Side-chain swaps in a nanobody against a TIGR02647 family protein

The target was a bacterial TIGR02647 family protein: MAFNADLVAELEILLLFNLDNGQEGLKIHHDAASSAVAAAGRLHDKGLITLPDGGYLTRLGHEAAEHAQSLKTILTTGKAL

The starting nanobody, numbered sequentially rather than by an antibody scheme, was: QVQLVESGGGLVQAEGSLRLSCLVSGDFSNYLNMGWYRQAPGKQREFVARISVLDLTDYADSVRGRFTISKDNSKKTLYLQMGSLQPEDTAVYYCRLYSRGSYWGQGTQVTVSS

Computed backbone of the complex, before any changes:
């Protein structure tokens, strides 16, 4: 399966970031769903976010978030951004 | 298009509670997350809370543990339950719908007296 549950959980976090304001960041609290906590850790290990529980998007993380948010919008609406 | 209308603001004493509502009209099915922001006089608008389509939540440190964001998709409504309110929480509260751009409501005033 091309998108396993772990990758889907990572994508869900990338959909939360406010791409209009990079200074806003985010934080996945330790008592959130365990799948979300673990997914944040994996995003950090891949160099996509600055902290194990969130923080800010890196350069590569911003690229990933732009693609994820754009793809979600296209698949949901059938329209480009 | 999408329109957002906030309600539930008002004057409340310190340590009190308020529940804000944000009614969404128009195309509700196309969003990435929704949230609440606030702006006090003379300050920049700041993030308060957000919620994903699948109910993953995130809060500003200043409100975590006191505020709870939730939504009811059947009513097209976003909520902010505010507890343990302090004078520093006094602001205009704005609802936001994020879909690779932002739609904003007009805001609702919350005033917390000491």
């Amino acid at each position: 399966m091309a998108f396993n549950a772990d990758l889907v959980a990572e994508l869900e976090i990338l959909l939360l970031f406010n791409l209009d304001n990079g200074q806003e960041g985010l934080k996945i609290h330790h008592d959130a769903a365990s799948s979300a906590v673990a997914a944040a850790g994996r995003l950090h290990d891949k160099g996509l976010i600055t902290l194990p529980d969130g923080g800010y998007l890196t350069r590569l993380g911003h690229e990933a978030a732009e693609h994820a948010q754009s793809l979600k919008t296209i698949l949901t609406t059938g329209k480009a951004l | 298009q999408v329109q957002l209308v906030e309600s539930g603001g008002g004057l409340v004493q310190a340590e009190g509670s308020l529940r804000l509502s944000c009614l969404v009209s128009g195309d509700f099915s196309n969003y990435l997350n929704m949230g609440w922001y606030r702006q006090a006089p003379g300050k920049q608008r700041e993030f308060v809370a957000r919620i994903s389509v699948l109910d993953l939540t995130d809060y500003a440190d200043s409100v975590r543990g006191r505020f709870t964001i939730s939504k009811d998709n059947s009513k097209k409504t976003l909520y902010l339950q505010m507890g343990s309110l302090q004078p520093e929480d006094t602001a205009v509260y704005y609802c936001r719908l994020y879909s690779r751009g932002s739609y904003w409501g007009q805001g609702t005033q919350v005033t917390v007296s000491s």

Every structure described here, and every gain, loss or lack of change, was computed rather than measured.

Trial 1 made R50G/Y98L in the starting design, which served as the template. Binder R50, in CDR2, had formed a salt bridge with target E24 and a hydrogen bond to the G25 backbone. Y98, in CDR3, had hydrogen-bonded to target Q69 and the L19 backbone. The modelled interaction became much weaker. No reliable pose emerged, probably because neither glycine nor leucine could replace those polar links.

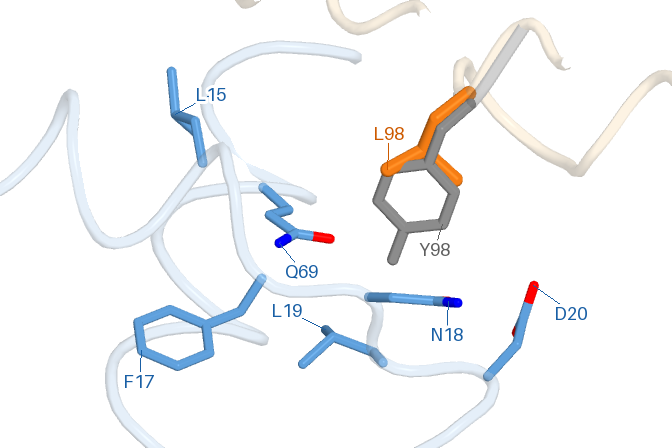
Y98L overlaid on the earlier pose near target L15, F17, N18, L19, D20 and Q69, with the old side chain gray, the new one orange and target residues blue. These views use one predicted model apiece and draw its polar contacts as dashes; the text follows the consensus of the predictions, so the two can differ.

Trial 2 made Y98R alone, replacing the tyrosine that lay against target Q69 and reached the L19 backbone. This greatly weakened the modelled interaction. The binder could not be placed with confidence, suggesting that this template depended on the tyrosine's contacts.

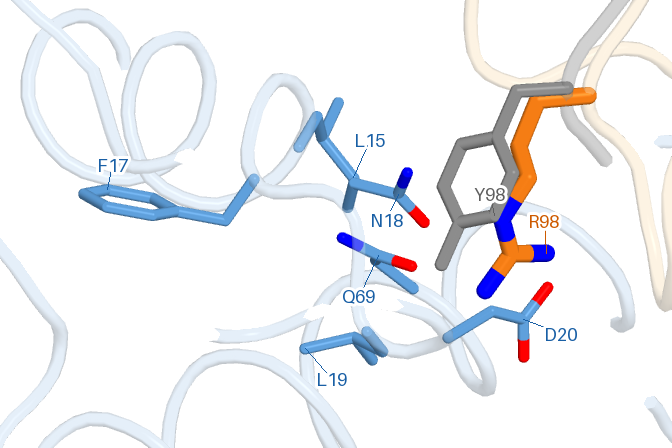
Y98R beside target N18, L19, D20 and Q69.

Trial 3 tried R96S/G101Y in CDR3. R96 had hydrogen-bonded to target N18, while G101 only grazed target D20. The modelled interaction got weaker. S96 held no lasting contact, and Y101 still only grazed D20. Binder N33 picked up a bond to N18, but binder D58 lost its bond to the target K27 backbone. Serine was probably too short to stand in for arginine, though the swaps were not separated.

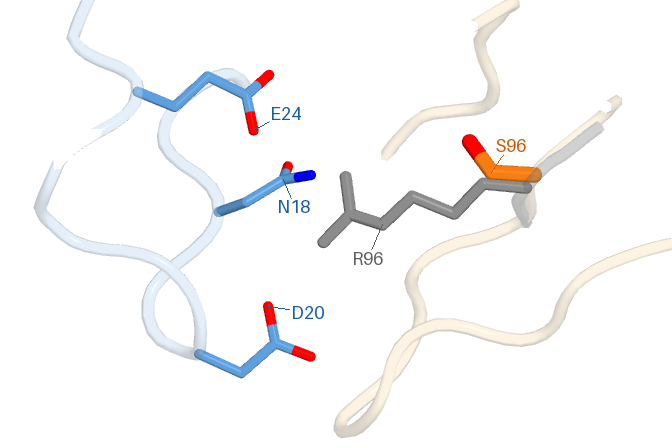
R96S with target N18, D20 and E24.

Trial 4 combined R50K/V53Y/Y98R. R50 had engaged target E24 and G25, V53 in CDR2 had no regular partner, and Y98 had engaged target L19 and Q69. The modelled interaction came out much stronger, and this variant became the template. K50 kept the arginine's links and added packing and a backbone hydrogen bond with target L16. Both R98 and the unchanged R96 formed salt bridges with target D20, while Y53 found no steady partner. Since Y98R alone had been damaging, its effect evidently depended on the accompanying swaps. Perhaps the slimmer lysine let the binder settle where both arginines could reach D20.

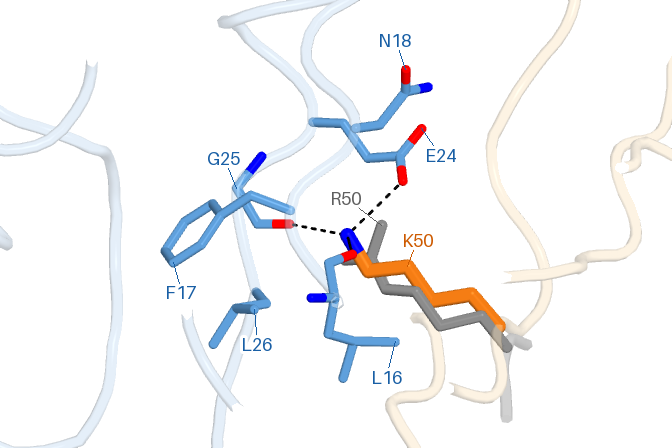
R50K among target L16, N18, E24 and G25.

Trial 5 introduced L32W/K50F/L54H. L32, in CDR1, had rested against target Q69 and K72, K50 had bonded to target L16, E24 and G25, and L54, in CDR2, had leaned on target E12. A much weaker modelled interaction followed, with no dependable pose. Phenylalanine offers neither a charge nor a hydrogen-bond donor, a likely cause, although the other new rings may have contributed.

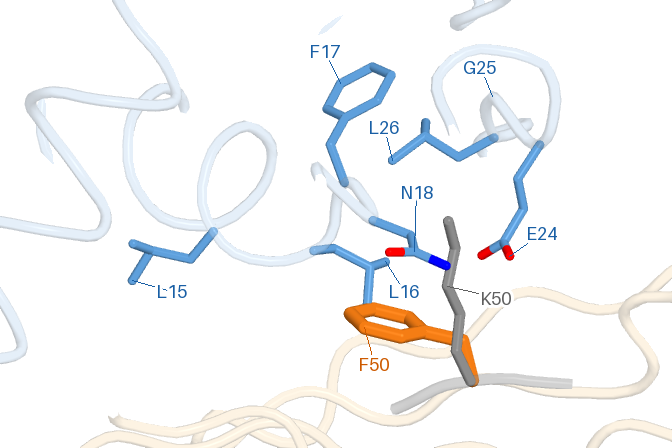
K50F overlaid on the earlier pose, with target L16, E24 and G25.

Trial 6 made N33W/Y53E. N33, in CDR1, had hydrogen-bonded to the target L15 backbone, and Y53 had made no consistent contact. The modelled interaction strengthened, and both swaps entered the template. W33 lay against target L16 and N18, and E53 formed a salt bridge with target K72, which also bonded to the backbone of binder Y31. The new charge pair and packing plausibly outweighed the lost hydrogen bonds, including those from binder R96 to target N18 and binder S102 to target D20.

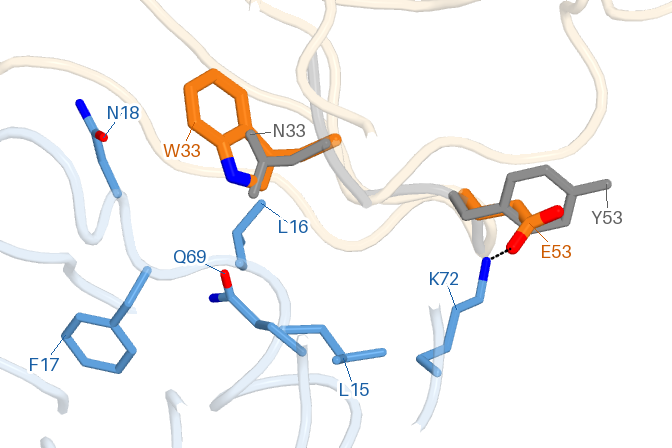
N33W/Y53E with target L15, L16, N18 and K72.

Trial 7 made W33Q, exchanging the ring that covered target L16 and N18. The result was a stronger modelled interaction, so Q33 was carried forward. It stayed against L16 and hydrogen-bonded to the target backbone at L15 and F17. The bonds from binder R96 and S102 returned, as did a salt bridge from framework R64 to target D31. A flexible amide seemed to suit this exposed backbone better than a bulky ring.

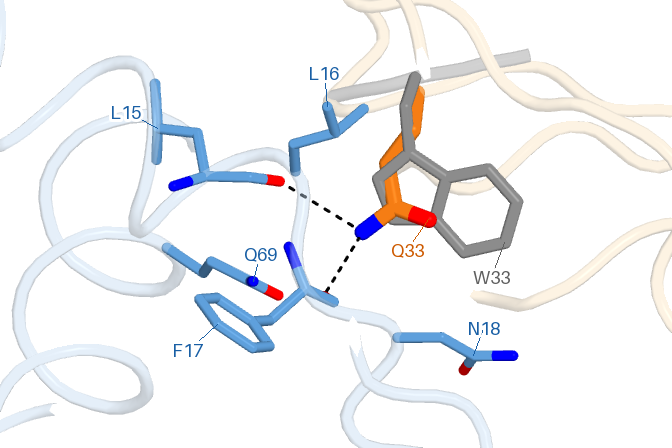
W33Q beside target L15, L16, F17 and N18.

Trial 8 tested L54K, where leucine had rested on target E12. The modelled interaction weakened. K54 still lay against E12 but formed no salt bridge, and binder R64 lost its bridge to target D31. The lysine may have paid the cost of bringing a charge into the interface without pairing it.

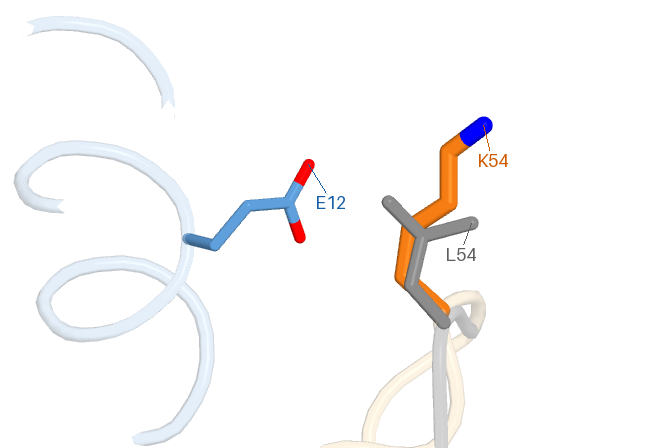
L54K next to target E12.

Trial 9 combined K50V/L56Y/S99I. K50 had held target L16, E24 and G25. L56, in CDR2, had nestled among target I13, L16 and I28, and S99, in CDR3, had brushed target T73 and L81. The modelled interaction was far weaker, and its geometry uncertain. Valine could not replace the lysine's polar bonds, and tyrosine may have crowded the hydrophobic patch.

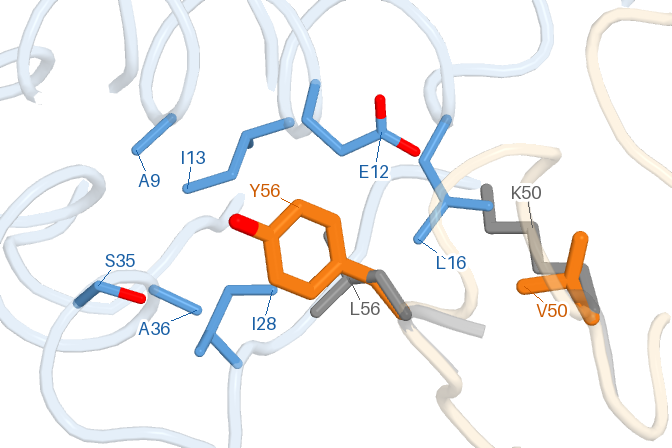
L56Y and K50V overlaid on the earlier pose, with target I13, L16, I28 and A36.

Trial 10 made S52P/D58T in CDR2. S52 had lightly touched target E12 and L16, while D58 had lain against target L26 and hydrogen-bonded to the K27 backbone. The pair left the modelled interaction much weaker. P52 gained packing with L16 and T58 retained L26, but the K27 backbone bond disappeared, along with that from binder K50 to target G25. New contacts elsewhere, including a salt bridge from binder D61 to K27, apparently did not compensate. Proline may also have distorted the loop.

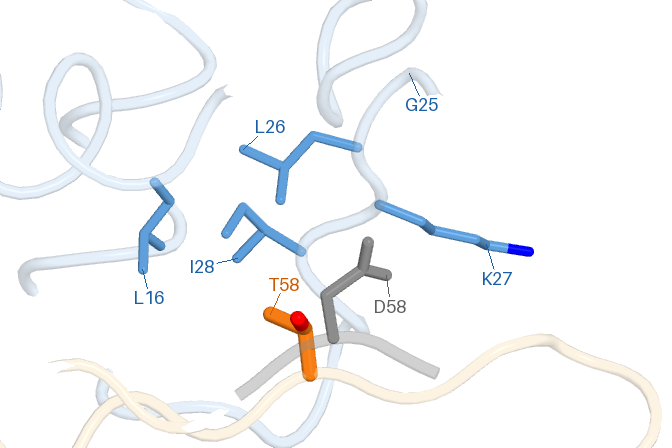
D58T near target G25, L26, K27 and I28.

Trial 11 tried L32I/K50R/R98G. L32 had touched target Q69 and K72, K50 had bonded to target L16, E24 and G25, and R98 had paired with target D20. The modelled interaction weakened sharply. I32 added contact with target L15 and R50 kept the lysine's partners, but G98 lost the salt bridge, and binder D58 let go of the target K27 backbone. The missing charge was a plausible cause, as was a shift around the larger arginine.

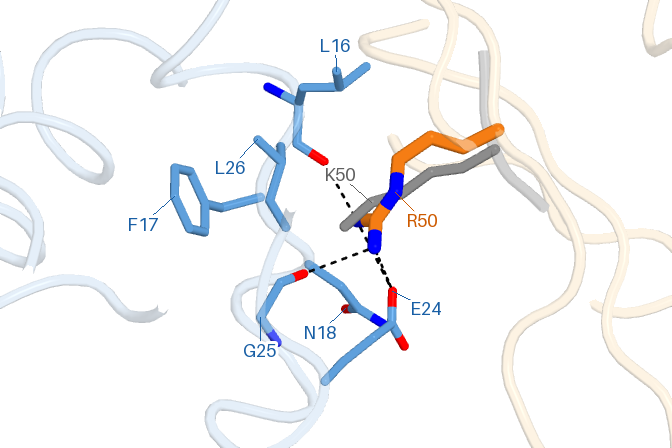
K50R with target L16, E24, G25 and L26.

Trial 12 made E53V alone, at the glutamate that had paired with target K72. The modelled interaction became weaker. Valine made no sustained contact and the other contacts were unchanged, which supported the inference that this salt bridge was useful in itself.

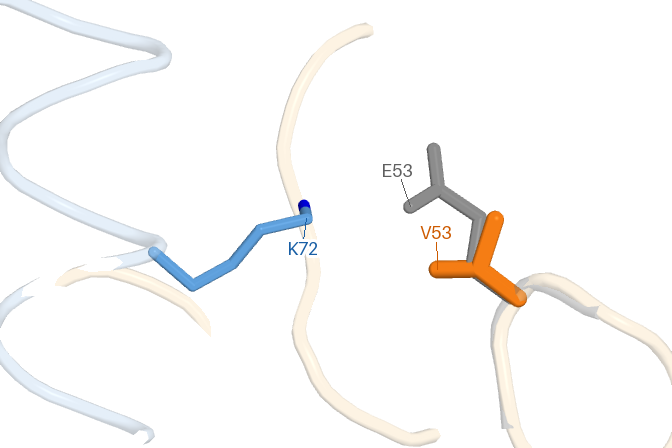
E53V opposite target K72.

Trial 13 introduced N30S/K50R/E53D. N30, in CDR1, had sat against target T76 and T77 and bonded to the T76 backbone. K50 had engaged target L16, E24 and G25, and E53 had paired with target K72. Together the swaps made the modelled interaction much weaker. S30 scarcely reached the threonines, and D53 kept the salt bridge but sat near the like charge of target E12. Both shorter side chains could have hurt. R50 again preserved the lysine's partners, so its contacts did not explain the drop.

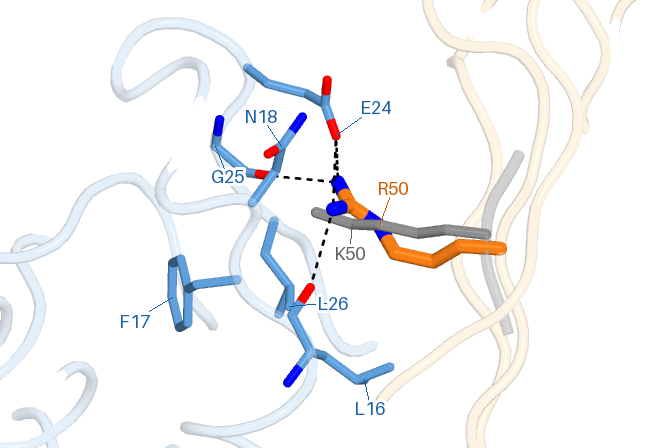
K50R beside target L16, N18, E24 and G25.

Trial 14 combined I51F/L54P/R100K. I51, in CDR2, had skimmed target L16, and L54 had leaned on target E12. R100, in CDR3, had bonded to the target A80 backbone while lying against the similarly charged K79. The modelled interaction ended up far weaker. F51 still only skimmed L16, P54 nearly lost E12, and K100 rested on target L81 instead. Binder E53 lost its bridge to target K72, and framework Y37 its bond to target N18. Proline may have bent CDR2 enough to displace the neighbouring E53.

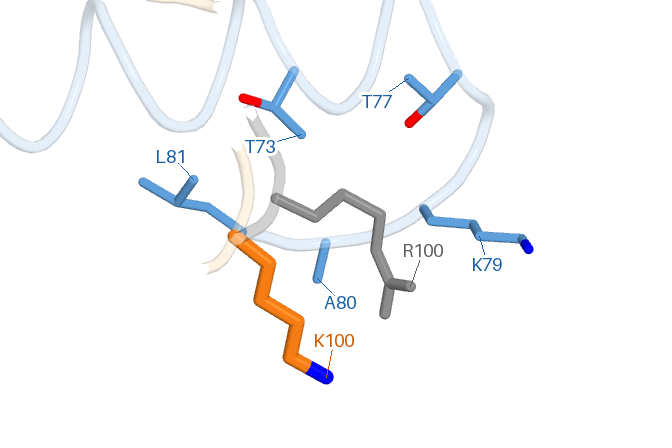
R100K near target K79, A80 and L81.

Trial 15 made S52T/R96Y/R100W. S52 had brushed target E12 and L16, R96 had bonded to target N18 and D20, and R100 had contacted target K79 and A80. The modelled interaction got much weaker. T52 packed more closely and hydrogen-bonded to E12, but both aromatic residues made only glancing contact. Losing the arginines' polar bonds probably outweighed anything threonine added.

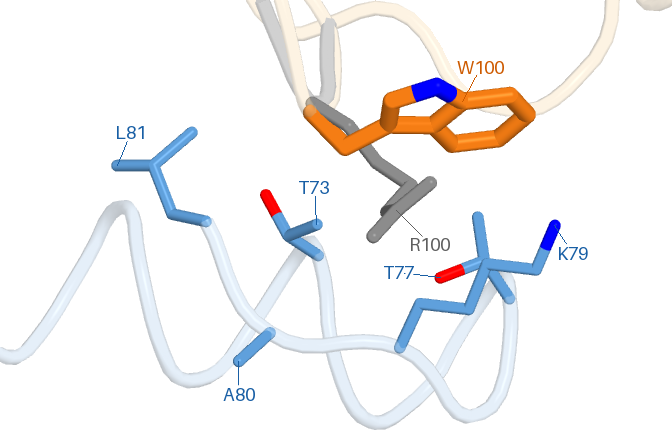
R100W with target T73, K79, A80 and L81.

Trial 16 tested L56K, at the leucine seated among target I13, L16 and I28. This single swap greatly weakened the modelled interaction and left no trustworthy pose. Those nonpolar residues offer nothing to offset a buried charge, which was the likely reason.

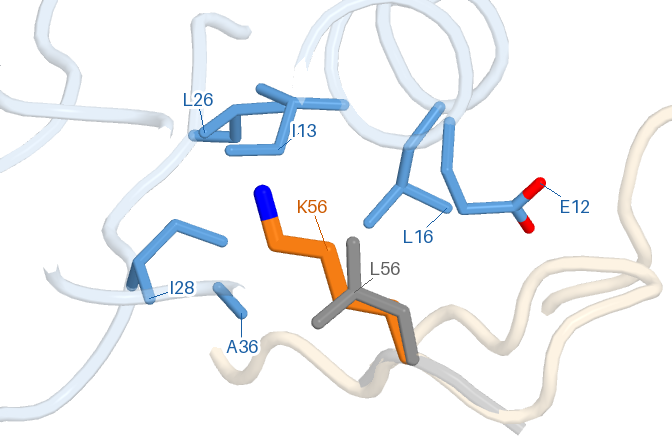
L56K overlaid on the earlier pose, with target I13, L16 and I28.

Trial 17 tried Y31F/I51D/L56F. Y31, in CDR1, had made slight contact with target K72, I51 had skimmed target L16, and L56 had occupied the target's I13, L16 and I28 patch. The modelled interaction was much weaker. F31 and D51 remained marginal, while F56 touched target E12, I13 and A36, leaving L16 and I28. Binder Y37 also lost its bond to target N18. The ring may have fitted poorly, and aspartate at the usually inward-facing position 51 may have unsettled the nanobody.

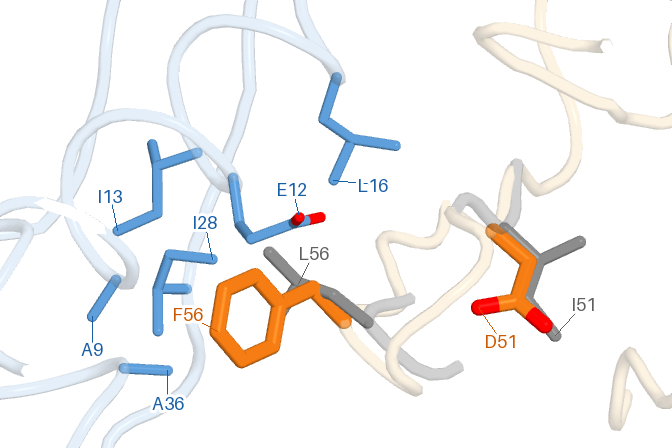
L56F and I51D with target E12, I13, L16, I28 and A36.

The best design overall came from trial 7 and carried N33Q/R50K/V53E/Y98R relative to the start. Its modelled interaction was much stronger than the starting one, with a confidently predicted interface. Its sequence was: QVQLVESGGGLVQAEGSLRLSCLVSGDFSNYLQMGWYRQAPGKQREFVAKISELDLTDYADSVRGRFTISKDNSKKTLYLQMGSLQPEDTAVYYCRLRSRGSYWGQGTQVTVSS

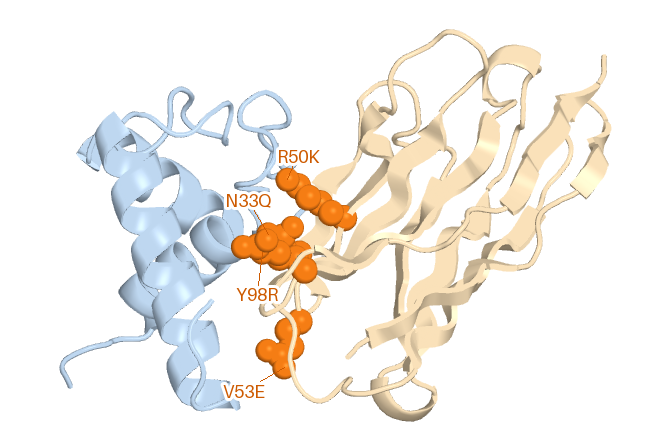
The final complex, with the target pale blue, the binder pale orange and the side chains that differ from the start as orange spheres.

The predictions favored a binder that met the target's L15 to G25 stretch with long polar side chains. These were Q33 for the exposed backbone, K50 for E24 and the nearby backbone, and R96 and R98 for D20, supported by framework Y37 and F47 at E24. R98 was disfavored when introduced alone, and the preference for K50 rested only on combined swaps. Around this centre, the models favored glutamate at binder position 53 for target K72, leucine at 56 for the hydrophobic patch, and leucine over lysine at 54. Less directly, they supported keeping binder N30, D58 and R100, which bonded to the target backbone.

The predictions disfavored a charge at binder position 56, as well as combinations that put rings there, removed the positive charge at 50, 96 or 98, or placed proline in CDR2. Extra packing elsewhere generally did not make up for lost salt bridges and backbone hydrogen bonds.